# Shaping a nanobody for a helical patch on a DUF1330 protein

How does a binder grip a helical surface where greasy side chains lie among charges of both signs? It must cover the nonpolar atoms while leaving charged groups with partners or water. That is the problem this DUF1330 domain-containing protein from Sphingomonadaceae poses for a nanobody. All structures and binding effects here are computed, and none has been tested by experiment.

Target sequence: MAAYLVGAIDVHDAAGYARYRAAAMPLIAALGDVELVSGDDNPLLFEGEAPANHLFILKFPSLDRARAFMESEDYGRCIPIRHASAHTRYIMAMRGPDEP

Starting nanobody: QVQLVESGGGLVQAGGSLRLSCAASGSISRIIYMGWYRQAPGKQRELVAAILPSGDTFYADSVKGRFTISRDNAKNTVYLQMNSLKPGDTAVYYCNLFLRRGDRNVHYWGQGTQVTVSS

Predicted complex (target, then binder):
């Protein structure tokens, strides 16, 4: 069952956040089976309060794989780069719908 | 277990300087990074500075050019030199040690030290 890692992040240092992406995206690419579903710096709001100025969605083959990545030592080294350049509202994983 | 001992906080006039120290002791292995976070009343805890085992450093925009993080690897001690202090730097400063433990990464926090910058 696929899992979706959903992030809502208020970026306040665009250059610093670009360095974060440069560190984190190769780690994601090396997994081979994780998809960047979307990343948006200006999401369209239809109702309610915008959660952040940047949203992203990554598709993992399972919740355990999303957890393993987020709790990996290599990703841990990226965390201070993200924290220095942005305020993280949340990064959470949710299960996709049941497979047909 | 891990213990973090912080020192160096206090009251200082705007434009002044302070140097924070944090000594880590106990089962210290597999350091991912060490750093300083701060929390002002009514605000969320935010990163101030971090230093990796490689020596790479990262700073919040609000402190770049004024604060310097450094460490003594032999003593597992991290320092924060804070220059040109502003009233907006008033907060409780927390030492943070981020370690690999088994298959998880774990934050350890100090008790916090108050920094108050008067105008």
């Amino acid at each position: 069952m696929a899992a979706y890692l959903v992030g809502a992040i208020d970026v306040h240092d665009a250059a610093g956040y670009a360095r974060y992406r440069a560190a984190a995206m190769p780690l994601i690419a090396a997994l081979g089976d994780v998809e960047l579903v979307s990343g948006d710096d200006n999401p369209l709001l239809f109702e309610g309060e915008a959660p952040a100025n940047h949203l992203f969605i990554l598709k993992f083959p399972s919740l355990d794989r999303a957890r393993a990545f987020m709790e990996s030592e290599d990703y841990g080294r990226c965390i201070p780069i993200r924290h220095a350049s942005a305020h993280t509202r949340y990064i959470m994983a949710m299960r996709g719908p049941d497979e047909p | 277990q891990v213990q973090l001992v912080e020192s160096g906080g206090g009251l200082v006039q705007a434009g002044g300087s302070l140097r924070l120290s944090c000594a880590a002791s106990g089962s210290i292995s597999r350091i991912i990074y060490m750093g300083w976070y701060r929390q002002a009343p009514g605000k969320q805890r935010e990163l101030v500075a971090a230093i990796l085992p490689s020596g790479d450093t990262f700073y919040a925009d609000s402190v770049k050019g004024r604060f310097t993080i450094s460490r003594d690897n032999a003593k597992n001690t991290v320092y924060l030199q804070m220059n040109s202090l502003k009233p907006g730097d008033t907060a409780v400063y927390y030492c943070n040690l981020f370690l690999r433990r088994g298959d998880r990464n774990v934050h350890y926090w100090g008790q916090g030290t108050q920094v108050t910058v008067s105008s």

Numbering runs sequentially along each chain rather than by an antibody scheme. Mutations are always in the nanobody, and each step is compared with the reference, the best design so far.

## L52I

What does L52I do in CDR2?

It is predicted to destabilize the complex severely. Leucine only grazes the target's R77 and P80, yet isoleucine leaves no reliable binding pose. Such light contacts do not explain the loss.

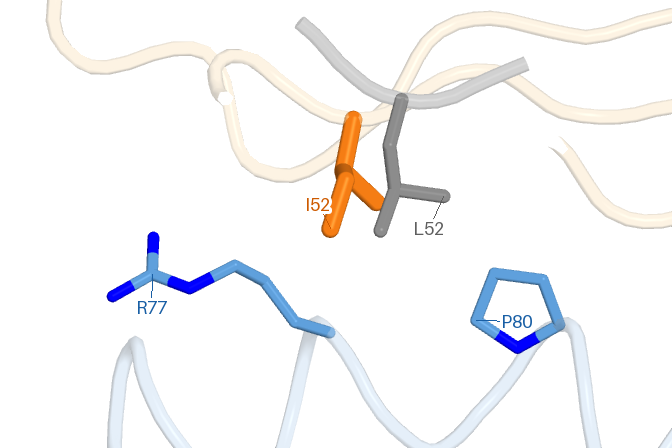
L52I near target R77 and P80, with the old side chain gray, the new one orange and target residues blue. Each close-up shows one of several predicted models, with close polar atoms joined by dashes; the text counts only contacts that most of the models share.

## Y33I and F98Y

How does Y33I in CDR1 fare with F98Y in CDR3?

The pair is far less likely to bind, by the model. The original rings cover target G76, I79 and P80, and the variant cannot be placed confidently. Either the lost ring or the added hydroxyl could be responsible.

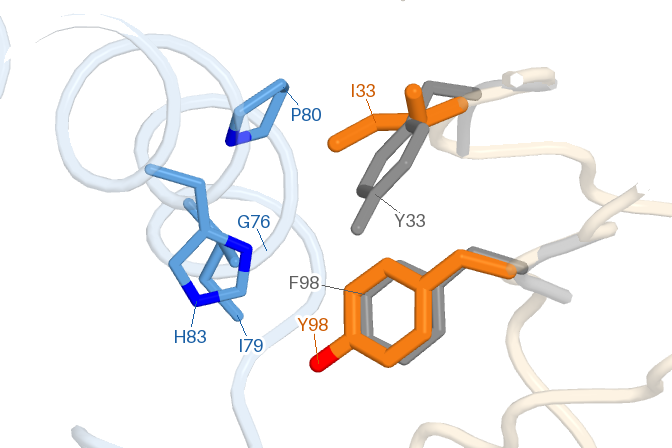
Y33I and F98Y overlaid on the reference pose, with target G76, I79, P80 and H83.

## Y33F and F98H

What about Y33F and F98H at the same positions?

Together they are predicted to be harmless, without improving on the reference. F33 keeps the packing against target I79 and P80, while H98 only brushes I79. Retaining two rings may be enough here.

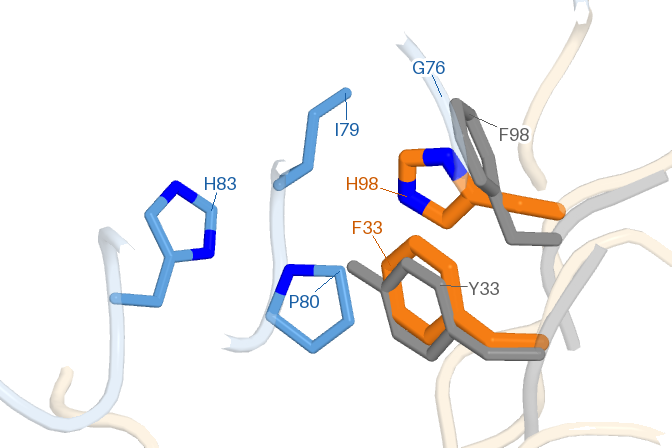
Y33F and F98H with target G76, I79, P80 and H83.

## N105Y

What follows from N105Y in CDR3?

It is predicted to stabilize the complex and becomes the reference. Asparagine hydrogen-bonds to the target backbone at E71 and S72; tyrosine bonds to that of M70, and the pose shifts. Binder Y33 gains packing and a hydrogen bond with target H83, and binder L52 settles against R77. These gains apparently outweigh losing binder R30's salt bridge to E73 and binder I32's contacts with G76 and R77.

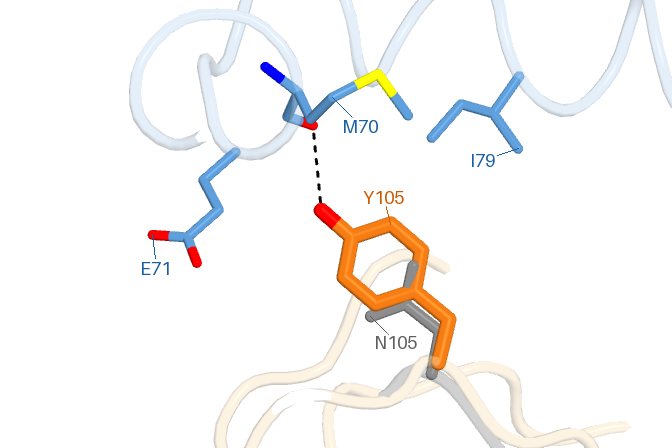
N105Y with target M70, E71 and I79, the old binder overlaid on the new pose.

## D56E and F58Y

How do D56E and F58Y affect CDR2?

The variant underperforms in silico. E56 keeps the salt bridge to target R77 and adds packing, while Y58 covers P80, I81 and A84 as before. The contacts offer no clear cause.

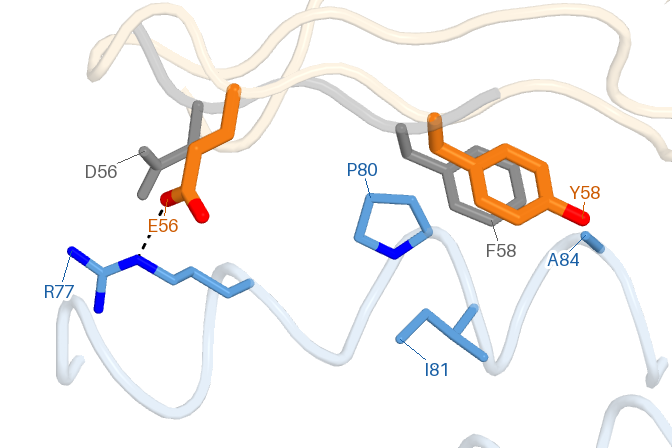
D56E and F58Y with target R77, P80, I81 and A84.

## F58L and Y105E

What comes of combining F58L with Y105E?

The pair is predicted to be neutral, so the reference stays. L58 touches target P80 and I81 but misses A84. E105 gives up the backbone hydrogen bond and lies loosely by M70, I79 and R82. Binder A50 leaves P80, while binder R100 escapes the like charge of R67, perhaps offsetting the losses.

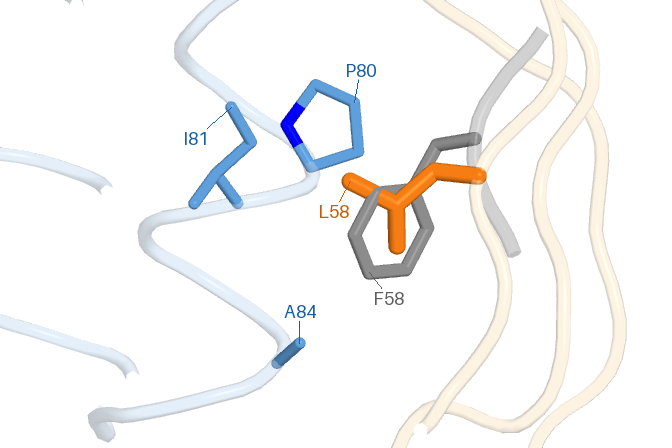
F58L with target P80, I81 and A84.

## F98I and Y105H

How does CDR3 respond to F98I and Y105H?

They are predicted to be very harmful. In the reference, F98 rests on target I79 and H83, and Y105 bonds to M70's backbone. The variant has no dependable pose, and the two effects cannot be separated.

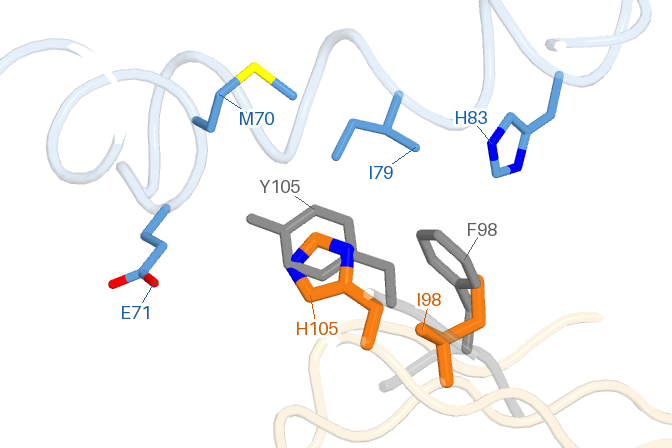
F98I and Y105H overlaid on the reference pose, with target M70, E71, I79 and H83.

## F58L

What does F58L do alone?

It underperforms badly in silico. Leucine again misses target A84, and binder A50 leaves P80. Binder D56 and D103 lose their salt bridges to R77 and R67, and binder K64 nears the like charge of R19. The ring may help hold the interface in register, though why leucine is tolerated alongside Y105E is unclear.

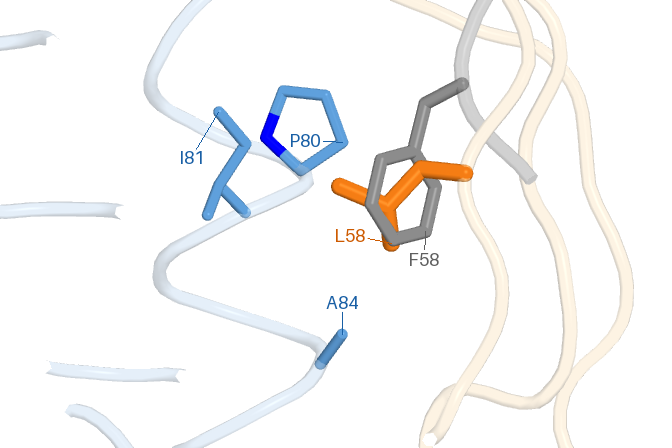
F58L with target P80, I81 and A84.

## D56S

What happens when D56S removes a CDR2 charge?

It is predicted to be harmless, and the reference stands. Serine lies against target R77 without a salt bridge, and binder Y105 gains packing on M70. The charge pair seems dispensable.

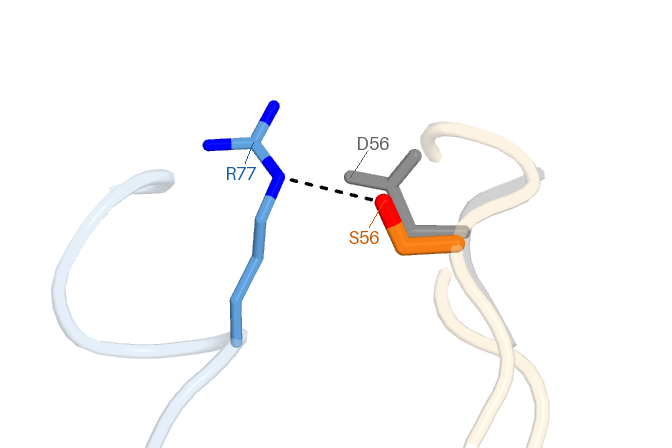
D56S with target R77.

## Y33L and D56W

What is the effect of Y33L with D56W?

The model finds this variant much less likely to bind and gives it no settled pose. The mutations remove the ring contacting target P80 and H83, along with the salt bridge to R77. Tryptophan's bulk could also matter.

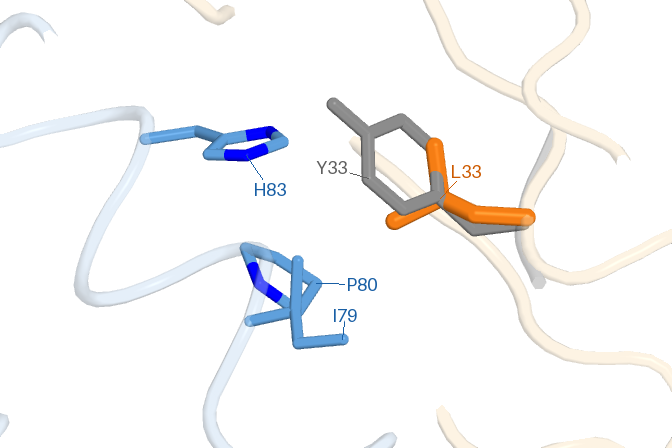
Y33L overlaid on the reference pose, with target I79, P80 and H83.

## L52F and F98L

What if L52F adds one ring and F98L removes another?

The exchange is predicted to destabilize the complex. F52 touches target P80 as well as R77, but L98 hardly reaches I79 and H83. Binder A50 leaves P80 and binder D103 approaches the like charge of E71. New contacts, including a hydrogen bond from binder Y37 to H83, apparently do not compensate.

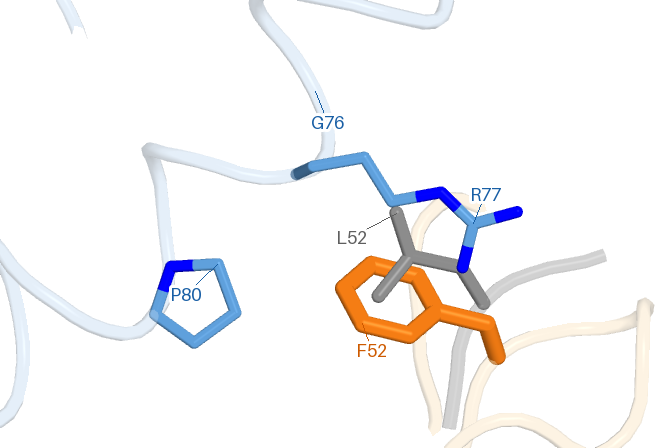
L52F with target G76, R77 and P80.

## D56F and T57P

How do neighboring D56F and T57P perform in CDR2?

They are predicted to be helpful, and both enter the reference. F56 trades the salt bridge for packing on target R77, a contact that suits arginine's flat end and aliphatic stem. Position 57 makes no lasting contact, though proline may stiffen the loop. Binder S54 gains a hydrogen bond to E73, binder R30 a salt bridge to E71, and binder Y33 packing on I79. Neither mutation can be credited alone.

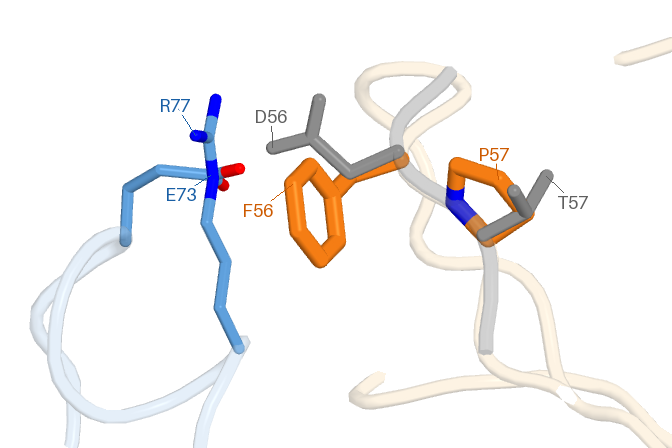
D56F and T57P with target E73 and R77.

## S54E and R100D

What results from two new acids, S54E in CDR2 and R100D in CDR3?

They are predicted to destabilize the complex greatly, leaving no credible pose. S54 hydrogen-bonds to target E73, and R100 pairs with E71 despite nearby R67. Placing acids opposite both glutamates plausibly causes repulsion.

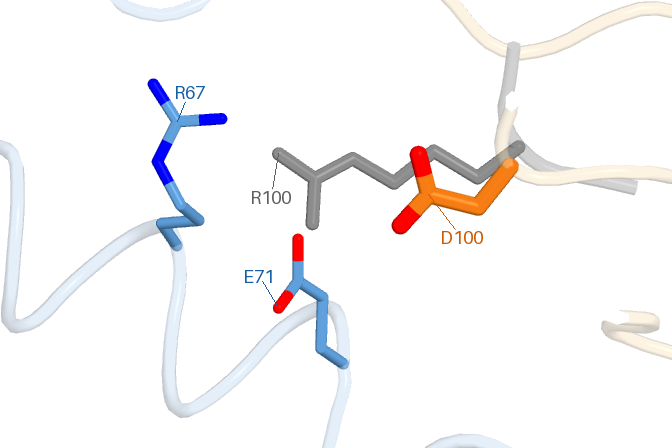
R100D overlaid on the reference pose, with target R67 and E71.

## I32F and D103E

Where do I32F in CDR1 and D103E in CDR3 lead?

The pair outperforms in silico and is carried forward. Isoleucine scarcely meets target I79, whereas F32 lies against both I79 and E71. E103 preserves the salt bridge to R67, and binder Y105 gains packing and a hydrogen bond with E71. Fuller coverage may explain the gain, but neither mutation is tested separately.

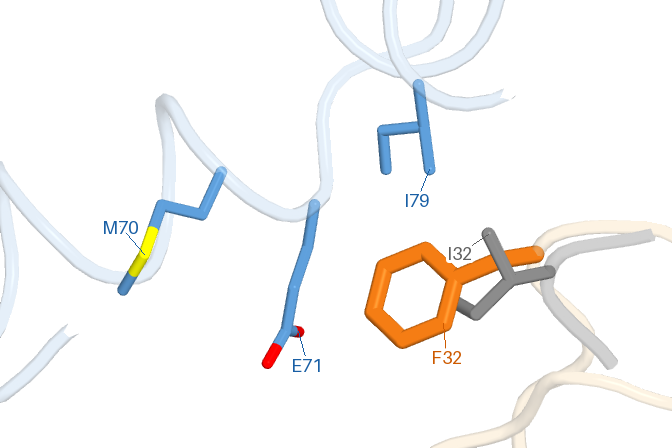
I32F with target M70, E71 and I79.

## R30H

What does R30H change in CDR1?

It is predicted to be neutral and is not kept. Arginine now only skims target E71, and histidine makes no persistent contact, so little seems at stake.

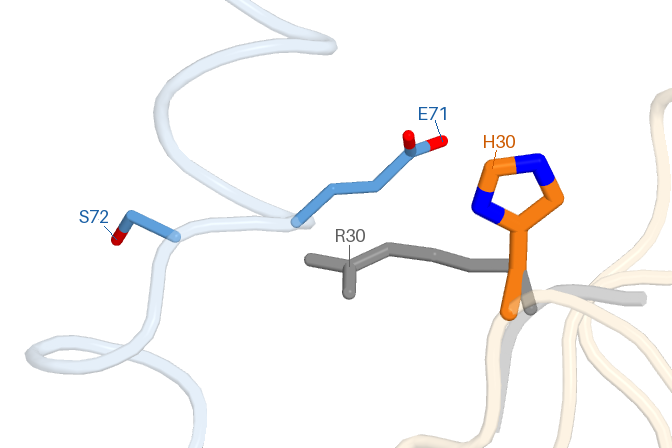
R30H with target E71 and S72.

## F56I and Y105W

How does F56I combine with Y105W?

This design is less likely to bind, by the model. I56 still touches target R77, and W105 covers M70 and I79, but the hydrogen bonds from binder 105 to E71 and binder S54 to E73 disappear. Those polar losses may be the cost.

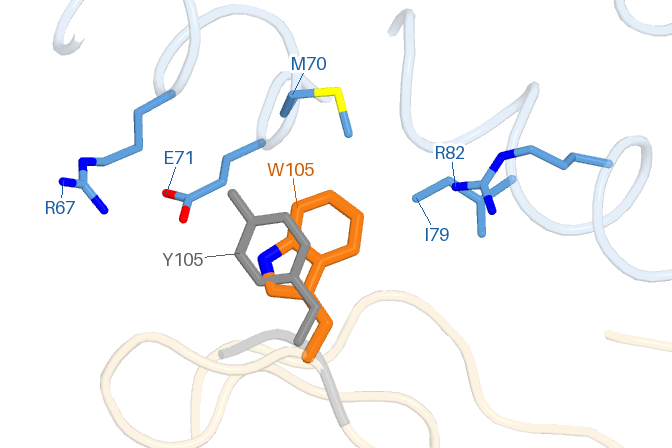
Y105W with target R67, M70, E71, I79 and R82.

## F98E

What does F98E do in CDR3?

It is predicted to be severely harmful, with no trustworthy pose. Glutamate replaces a ring lying against target I79 and H83, probably forcing a charge into a largely nonpolar contact.

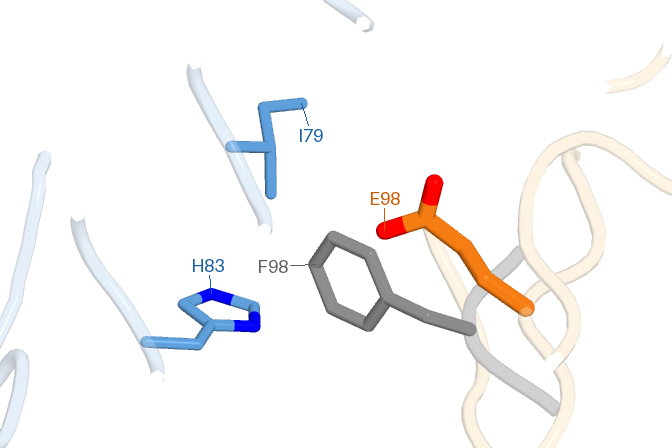
F98E overlaid on the reference pose, with target I79 and H83.

## Y33R and R100S

What is the result of Y33R with R100S?

The variant falls far behind in silico, and its pose is unresolved. It gives up both the ring covering target I79, P80 and H83 and the salt bridge to E71. Either loss might suffice.

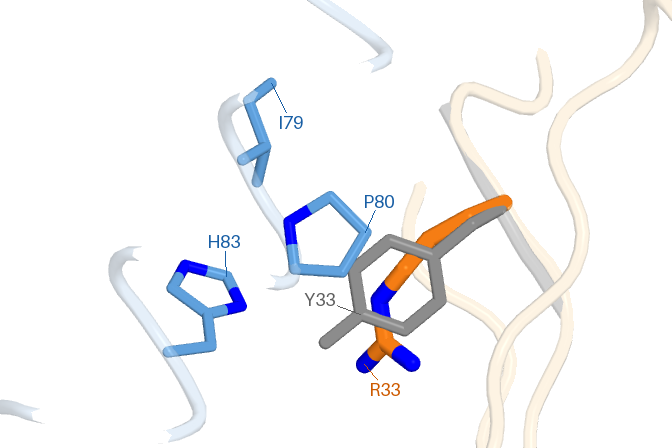
Y33R overlaid on the reference pose, with target I79, P80 and H83.

## What this target wants

The best design carries I32F, D56F, T57P, D103E and N105Y. It far outperforms the start in silico, with a confidently modeled interface.

Final nanobody: QVQLVESGGGLVQAGGSLRLSCAASGSISRIFYMGWYRQAPGKQRELVAAILPSGFPFYADSVKGRFTISRDNAKNTVYLQMNSLKPGDTAVYYCNLFLRRGERYVHYWGQGTQVTVSS

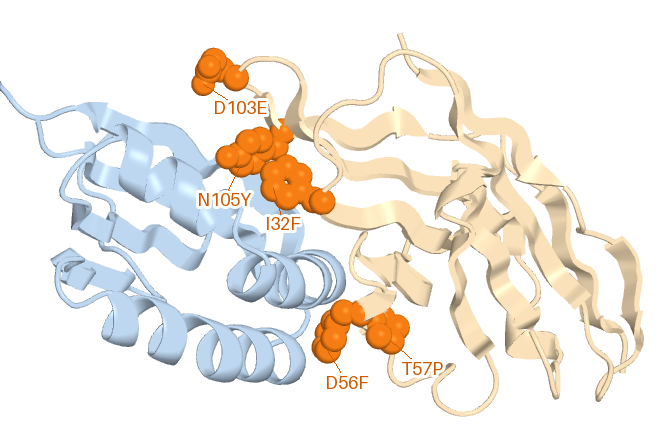
The final complex, with the target pale blue, the binder pale orange and mutated side chains as orange spheres.

The predictions favor aromatic cover for the target's I79, P80, I81, H83 and A84, supplied by binder F32, Y33, F58 and F98, with L47 and A50 alongside. Binder L52 and F56 suit target R77, where a salt bridge appears optional, and Y105 suits M70 and E71. Around this core, the favored design pairs binder S54 with target E73, R100 with E71, E103 with R67 and D61 with R19.

The predictions disfavor isoleucine at binder 52, glutamate at 98, leucine alone at 58, and acids facing E71 and E73. Every variant lacking a ring at 33 or 98 also fares worse, although most carry a second mutation that could share the blame.